# Redesigning a nanobody against a DUF930 protein

Our target is a DUF930 domain-containing protein from Stappiaceae.

Target sequence: MSATGYYASDVLKDPRSSQARQALTQVTGDDRIEQLCALEAMEQVRHTLPDFRPTRLVPHALRNSFRKDNVVFAPAGALRSNRIWYEIAYKCQLDAGGSAITAFEYALGAPIVRAQWDELGLAPIH

Starting nanobody, numbered sequentially along the chain: QVQLQESGGGLVQAGGSLRLSCAASGNTDGILSLGWYRQAPGKEREFVAAILAFGGTDYADSVKGRFTISRDNAKNTVYLQMNSLKPEDTAVYYCASGNGRYWGQGTQVTVSS

In silico complex, binder last:
Amino acid sequence: MSATGYYASDVLKDPRSSQARQALTQVTGDDRIEQLCALEAMEQVRHTLPDFRPTRLVPHALRNSFRKDNVVFAPAGALRSNRIWYEIAYKCQLDAGGSAITAFEYALGAPIVRAQWDELGLAPIH
Amino acid sequence: QVQLQESGGGLVQAGGSLRLSCAASGNTDGILSLGWYRQAPGKEREFVAAILAFGGTDYADSVKGRFTISRDNAKNTVYLQMNSLKPEDTAVYYCASGNGRYWGQGTQVTVSS
């Protein structure tokens, strides 16, 4: 799914979204960029897939995420929605300053086998 | 339902090459990645290579530079080109989805010295 709009910046600018803003102000550098991209991935899913209620995302659940230039790649992450962990992949491009998303693409996969959740560090409770 | 079918295994001399194929059939909409794993007798199954969403690839250190994973989207098939084979590459090779839900039955690769 290729994005035609971006939500994370608007969520962080909204005065009513203080919890998300506080979480991002507590991290810097690559961790902040990774969390910004994870927030965008969850919002993209929430806005485009009406049955999904994303609550958590682990960018490196199955394979490490990484950054090349101003692009964050999460090729094998996990997204929590409705008590199930799903495989998710995304590609998140940022501006030169790392503050705004300029391109985003994601793909949502089938649920991750329950037997793997503990090994991958994926909490079974919501 | 998804089925994964491996082929291309066999006996080869050290220094030789083999190409494994993994054909995916059924409803593949939920499969973001496919990969190869191998298991030698008495050892745990280990990761070999994967082709990921957006065309990325990942390799175990022990096979980097010798193995190449590729994909033919028209055939729903993933390939593992194995070059410069060594006796320690001897194993049953399995194709599997990244979410762990689908596994092939395996194909034997035997590298003689």
């Amino acid at each position: 799914m290729s994005a035609t709009g971006y939500y994370a910046s608007d969520v962080l600018k909204d005065p009513r979204s203080s919890q998300a803003r506080q979480a991002l102000t507590q991290v810097t550098g690559d961790d902040r960029i990774e969390q910004l991209c994870a927030l965008e991935a969850m919002e993209q899913v929430r806005h485009t897939l009406p049955d999904f209620r994303p609550t958590r995302l682990v960018p490196h659940a199955l394979r490490n995420s990484f950054r090349k230039d101003n692009v964050v790649f999460a090729p094998a992450g996990a997204l929590r929605s409705n008590r199930i962990w799903y495989e998710i992949a995304y590609k998140c491009q940022l501006d030169a300053g790392g503050s705004a998303i300029t391109a985003f693409e994601y793909a949502l996969g089938a649920p991750i086998v329950r037997a793997q959740w503990d090994e991958l560090g994926l909490a079974p409770i919501h | 339902q998804v089925q994964l079918q491996e082929s291309g295994g066999g006996l080869v001399q050290a220094g030789g090459s083999l190409r494994l194929s993994c054909a995916a059939s059924g409803n593949t909409d939920g499969i973001l990645s496919l990969g190869w794993y191998r298991q030698a007798p008495g050892k745990e199954r280990e990761f070999v290579a994967a082709i990921l969403a957006f065309g990325g690839t990942d390799y175990a250190d022990s096979v980097k530079g010798r193995f190449t994973i590729s994909r033919d989207n028209a055939k729903n098939t993933v390939y593992l080109q194995m070059n410069s084979l060594k006796p320690e590459d001897t194993a049953v090779y399995y194709c599997a989805s990244g979410n762990g839900r689908y596994w092939g039955q395996g194909t034997q690769v035997t590298v003689s010295s």

Every structure and every change in binding here is a computational prediction, with no measurement to confirm it.

## 1. Gly98→Ala

We begin in the nanobody's CDR3 with Gly98→Ala, which gives a better predicted binder. Both residues only graze the target's Leu62, Glu87 and Gln116, but next door, our Asn99 gains a hydrogen bond to Glu87. Perhaps the methyl group steadies the loop. This design becomes the template, our best so far and the base for further mutations.

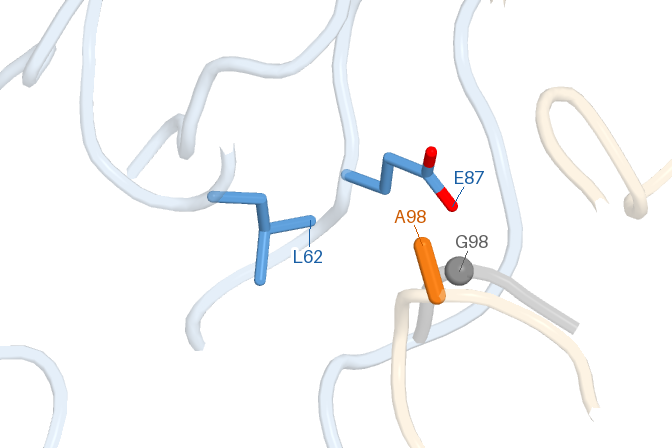
Gly98→Ala near the target's Leu62 and Glu87, with the old side chain gray, the new one orange and target residues blue. In every panel, a dashed line is a polar contact in that particular model; only those that persist from model to model count as bonds in the text.

## 2. Ser33→Gln

Ser33→Gln, in CDR1, makes a far poorer predicted binder. Serine hydrogen-bonds to the target's Glu87, while glutamine bonds to the backbone of Pro75 instead. Our Leu52 also loses contact with the target's Arg63, so the longer side chain may be hard to accommodate.

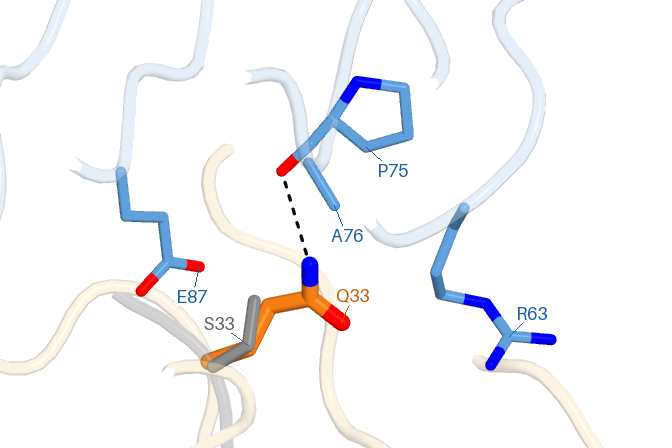
Ser33→Gln with the target's Arg63, Pro75, Ala76 and Glu87.

## 3. Gly100→His

With Gly100→His in CDR3, we get a much poorer predicted binder. Glycine brushes the target's Val113 and Gln116; histidine finds no lasting partner. Our Ser33 loses its bond to Glu87, and our Asn99 leaves the target's Ile112. The loop may need glycine's flexibility here.

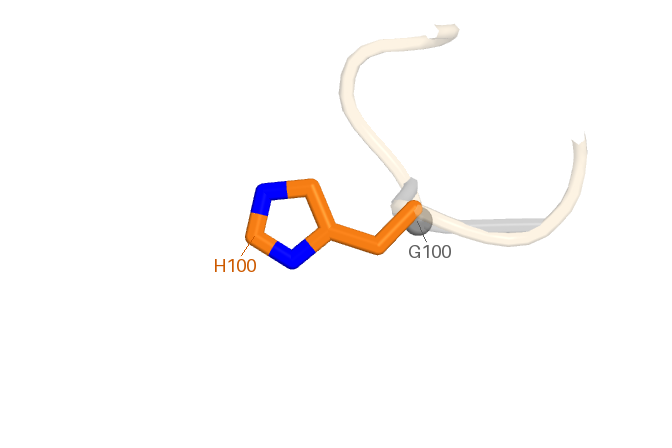
Gly100→His, with the earlier binder overlaid on the new pose.

## 4. Asn99→Ile

Next comes Asn99→Ile, a far poorer predicted binder. Asparagine hydrogen-bonds to the target's Glu87, rests against Ile112 and pairs backbone to backbone with Val113. With isoleucine, no reliable pose emerges. A branched, nonpolar side chain probably fits badly beside that glutamate.

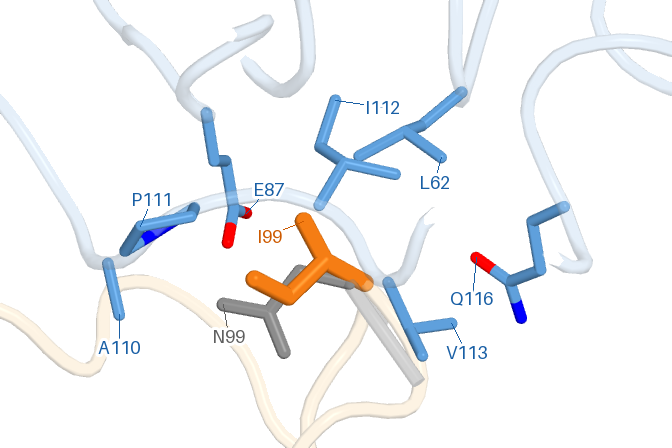
Asn99→Ile overlaid on the earlier pose, near the target's Glu87, Ile112 and Val113.

## 5. Arg101→Asn

Also in CDR3, Arg101→Asn yields a much poorer predicted binder. Both residues hydrogen-bond to the backbone of the target's Pro111, but only arginine also lies against that proline. Its long side chain may cover a surface that asparagine cannot reach.

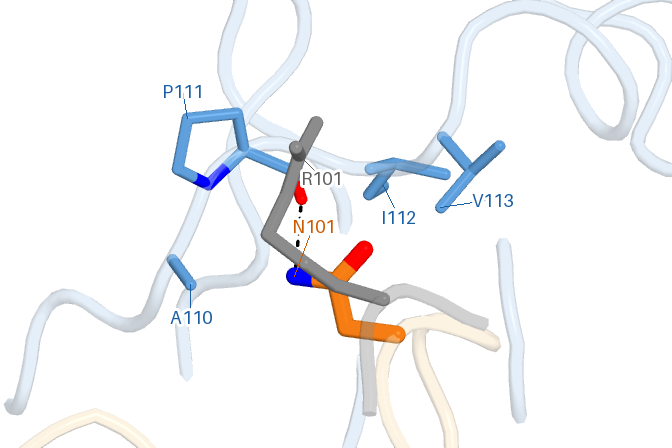
Arg101→Asn beside the target's Ala110, Pro111, Ile112 and Val113.

## 6. Asp29→Ser

After Asp29→Ser in CDR1, the nanobody is about as good a predicted binder as before. Either residue just skims the target's Leu108, so the negative charge seems to matter little. We keep aspartate.

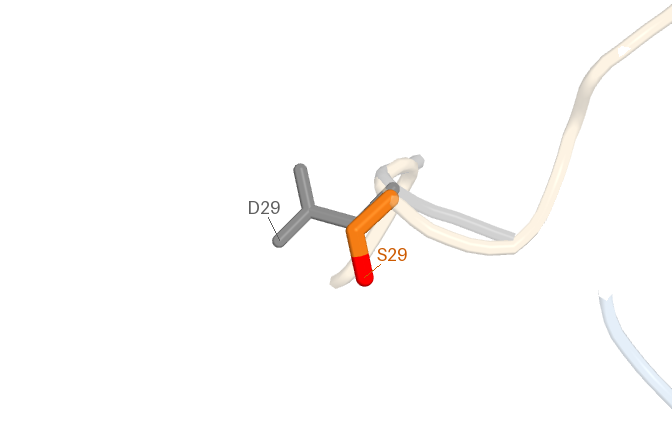
Asp29→Ser, with no target residue near enough to draw.

## 7. Phe54→Tyr and Gly100→Gln

Together, Phe54→Tyr in CDR2 and Gly100→Gln in CDR3 produce a far poorer predicted binder. Tyrosine keeps phenylalanine's contacts with the target's Ala89, Tyr90, Lys91 and Glu105, and glutamine settles against Gln116. But our Ser33 loses its bond to Glu87, and our Asn99 its backbone bond to Val113. Step 3 makes us suspect position 100, though we cannot separate the mutations.

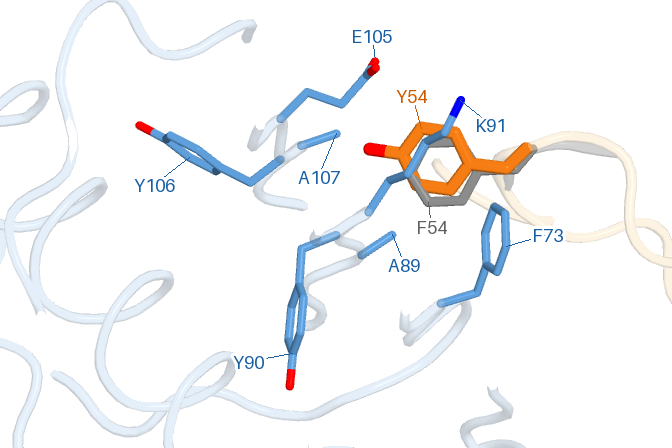
Phe54→Tyr among the target's Phe73, Ala89, Tyr90, Lys91 and Glu105.

## 8. Ala98→Tyr

Ala98→Tyr leaves us with a much poorer predicted binder. Where alanine hardly meets the target, tyrosine hydrogen-bonds to its Arg63 and presses against Arg63 and Ala76. Meanwhile, our Ser33 and Asn99 lose their respective bonds to Glu87 and Val113. There seems to be room for a methyl, while a ring makes contacts at its neighbors' expense.

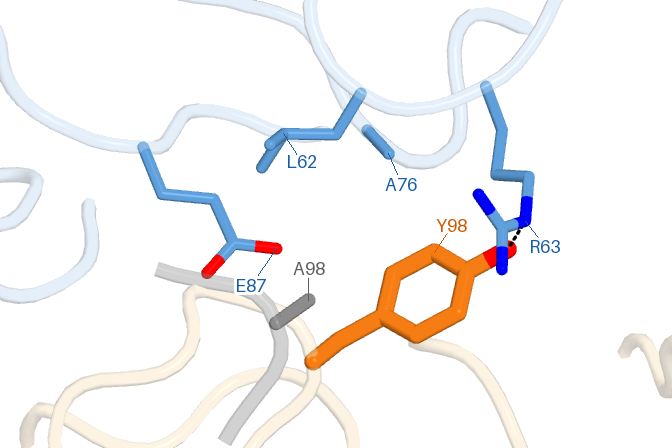
Ala98→Tyr with the target's Leu62, Arg63, Ala76 and Glu87.

## 9. Asn99→Gly

Now take Asn99→Gly: this is a better predicted binder. Glycine gives up contact with the target's Ile112, but keeps the Val113 bond and reaches Glu87 through its own backbone. In CDR2, our Ala53 gains contact with the target's Pro75, and our Phe54 with Phe73 and Pro75.

There are costs: our Ser33 releases Glu87, and our Arg101 leaves Pro111. Still, removing the side chain may let the nanobody sit more snugly. Gly99 joins Ala98 in the template.

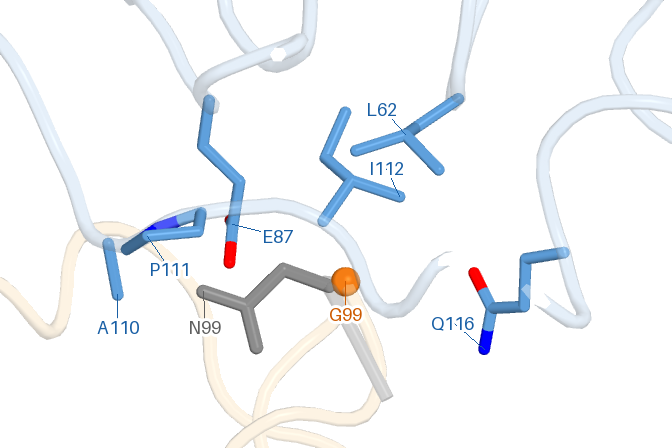
Asn99→Gly near the target's Glu87, Pro111, Ile112 and Gln116.

## 10. Gly99→Ser

Gly99→Ser gives a poorer predicted binder. Serine touches the target's Ile112 and keeps the Val113 bond, but loses the backbone bond to Glu87. Our Ser33 and Arg101 recover their bonds to Glu87 and Pro111, yet these apparently do not make up for glycine's fit.

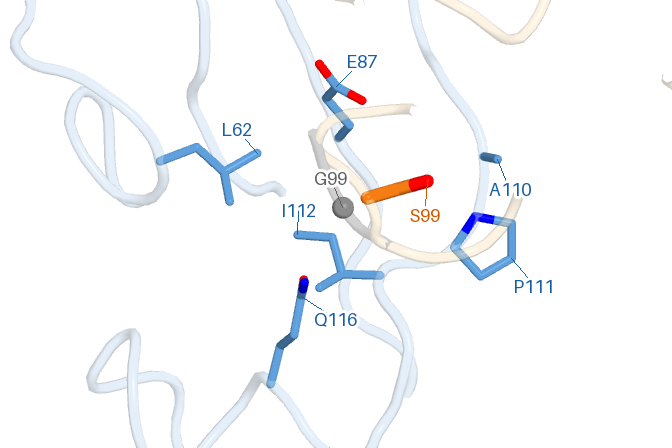
Gly99→Ser beside the target's Glu87, Pro111 and Ile112.

## 11. Leu32→Ile and Gly99→Arg

Combine Leu32→Ile in CDR1 with Gly99→Arg, and the result is a far poorer predicted binder. In the template, leucine lies across the target's Glu87, Ile88, Ala107, Leu108 and Gly109, while glycine bonds to Glu87 and Val113. The variant has no dependable pose, so we cannot tell whether isoleucine's branching, arginine's bulk or both are responsible.

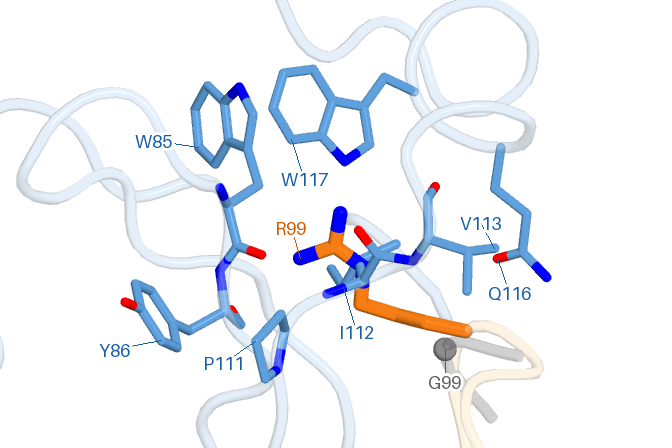
Gly99→Arg overlaid on the earlier pose, near the target's Trp85, Tyr86, Ile112 and Trp117.

## 12. Asp29→Val

The nanobody carrying Asp29→Val is a poorer predicted binder. Only a faint contact with the target's Leu108 disappears, which explains little. Since serine is tolerated, this peripheral position may prefer a polar residue.

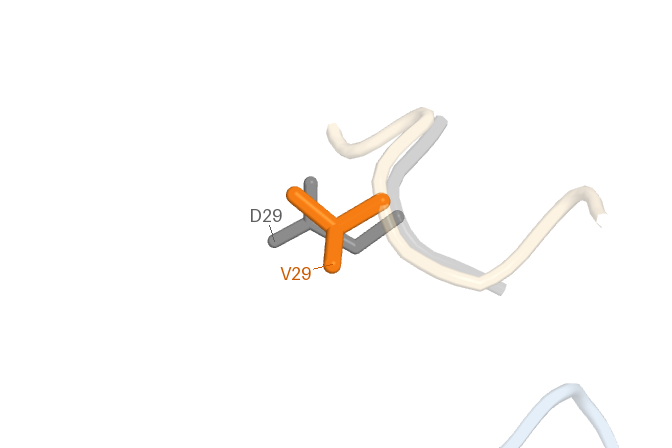
Asp29→Val, with no target residue within drawing range.

## 13. Gly99→Ala

From Gly99→Ala we obtain a much poorer predicted binder. Alanine touches the target's Ile112 but loses the backbone bonds to Glu87 and Val113. Our Ala53 and Phe54 also lose the contacts gained in step 9. Size cannot be the whole story, because the larger serine and asparagine both keep the Val113 bond. If there is a side chain here, polarity seems to help.

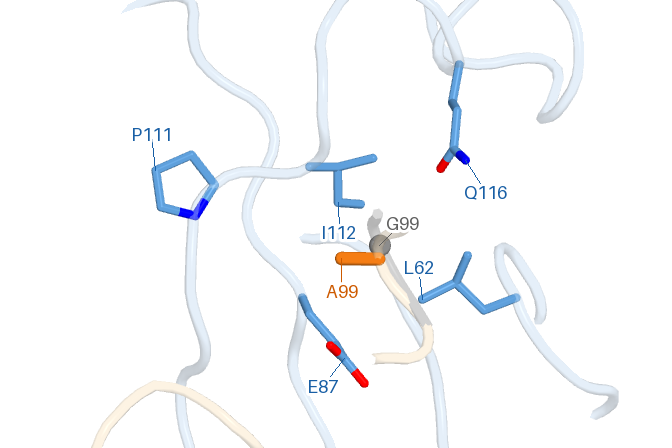
Gly99→Ala near the target's Glu87, Pro111 and Ile112.

## 14. Leu32→Phe

Leu32→Phe makes a far poorer predicted binder. The ring covers much of the same target patch, trading Leu108 for Ala89, but our Gly30 loses its backbone bond to the target's Ala110. The extra bulk may lift CDR1 off that strand.

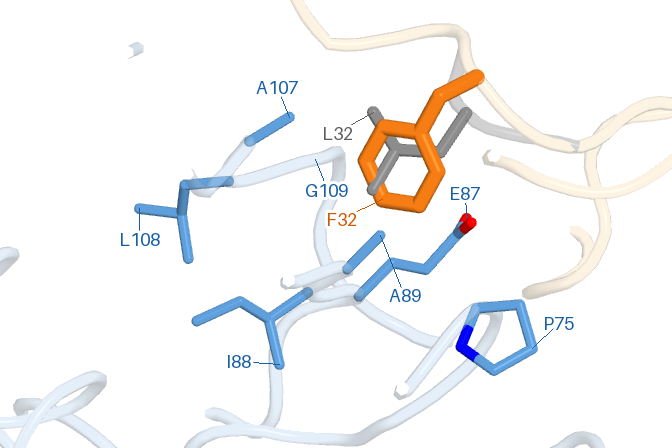
Leu32→Phe against the target's Glu87, Ile88, Ala89, Ala107 and Gly109.

## 15. Gly30→Ile and Ile31→Leu

In CDR1, Gly30→Ile and Ile31→Leu together give a better predicted binder. Ile30 keeps the backbone bond to the target's Ala110 and adds side-chain packing against Gly109 and Ala110. Neither residue at 31 touches the target consistently. Elsewhere, our Arg101 shifts from the target's Ala110 to Pro111, and our Phe47 leaves Arg63. Covering the strand with a nonpolar side chain plausibly helps, but neither mutation is tested alone. Both enter the template.

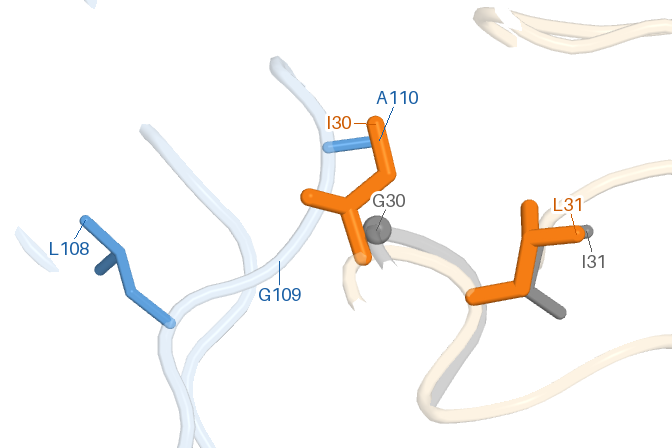
Gly30→Ile and Ile31→Leu beside the target's Leu108, Gly109 and Ala110.

## 16. Leu32→Trp

With Leu32→Trp, the design is a much poorer predicted binder. The pose moves, and of leucine's target partners, tryptophan retains only Gly109. Our Ala53 and Phe54 both leave the target's Pro75. As with phenylalanine, the ring looks too large for this site.

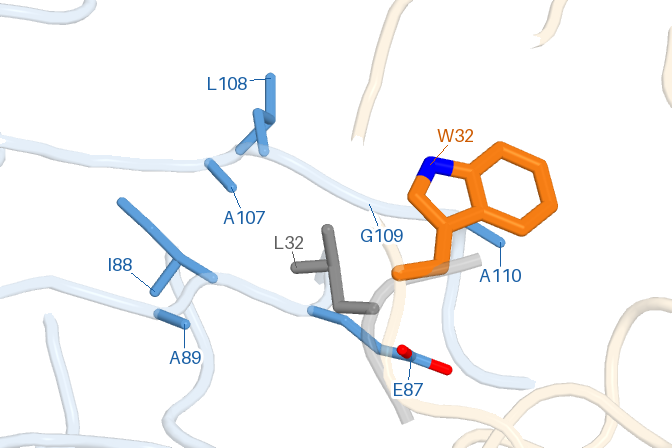
Leu32→Trp with the target's Glu87, Ile88, Ala107, Leu108 and Gly109.

## 17. Ile30→Tyr and Leu32→Asp

Pairing Ile30→Tyr with Leu32→Asp produces a far poorer predicted binder. Both original residues rest on the target strand around Gly109, and without them no convincing pose appears. Aspartate would bring a negative charge near the target's Glu87, and tyrosine adds bulk. Either could contribute.

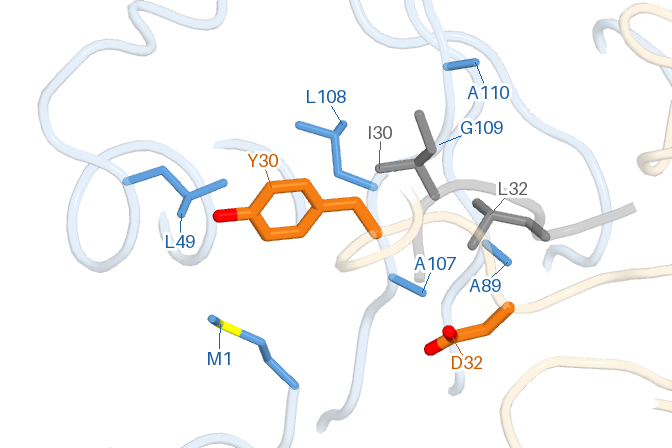
Ile30→Tyr and Leu32→Asp with the target's Ala89, Ala107, Leu108, Gly109 and Ala110.

## The resulting design

Our best design comes from step 15 and carries Gly30→Ile, Ile31→Leu, Gly98→Ala and Asn99→Gly. It is a far better predicted binder than the starting nanobody, with a confidently modelled interface.

Its sequence: QVQLQESGGGLVQAGGSLRLSCAASGNTDILLSLGWYRQAPGKEREFVAAILAFGGTDYADSVKGRFTISRDNAKNTVYLQMNSLKPEDTAVYYCASAGGRYWGQGTQVTVSS

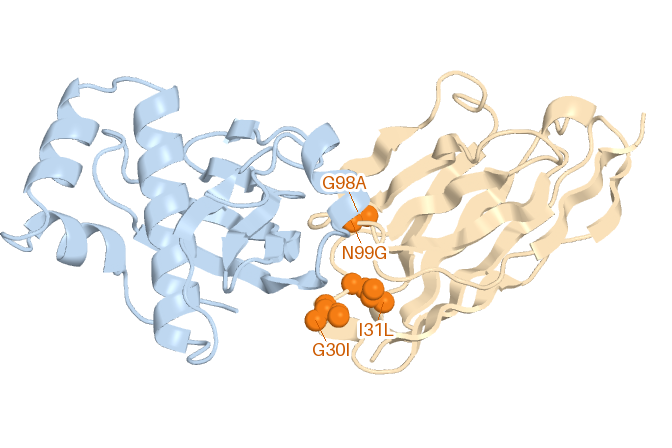
The final complex, with the target pale blue, the binder pale orange and the changed side chains as orange spheres.

So what does this target want? In CDR1, the predictions favor leucine at 32, lying across the target's strands at Glu87–Ile88 and Ala107–Gly109. They favor Ile30, introduced with Leu31, covering Gly109 and Ala110 while bonding to the Ala110 backbone.

In CDR3, they favor a compact Ala98–Gly99–Gly100 stretch, with Gly99's backbone bonding to the target's Glu87 and Val113. The long Arg101 covers the target's Pro111, and our Tyr102 rests on Ala110.

In CDR2, the model places our nonpolar Leu52, Ala53 and Phe54 around the target's Pro75, with the ring extending over Phe73 and Ala89–Lys91. Our Asp58 forms a salt bridge with the target's Arg63. None of these positions is varied alone, so their preferences remain open.

The predictions argue against rings at nanobody positions 32 and 98, side chains at 99 and 100, glutamine at 33, asparagine at 101 and valine at 29. Above all, they favor close backbone pairing with the target, and side chains that fit without disturbing it.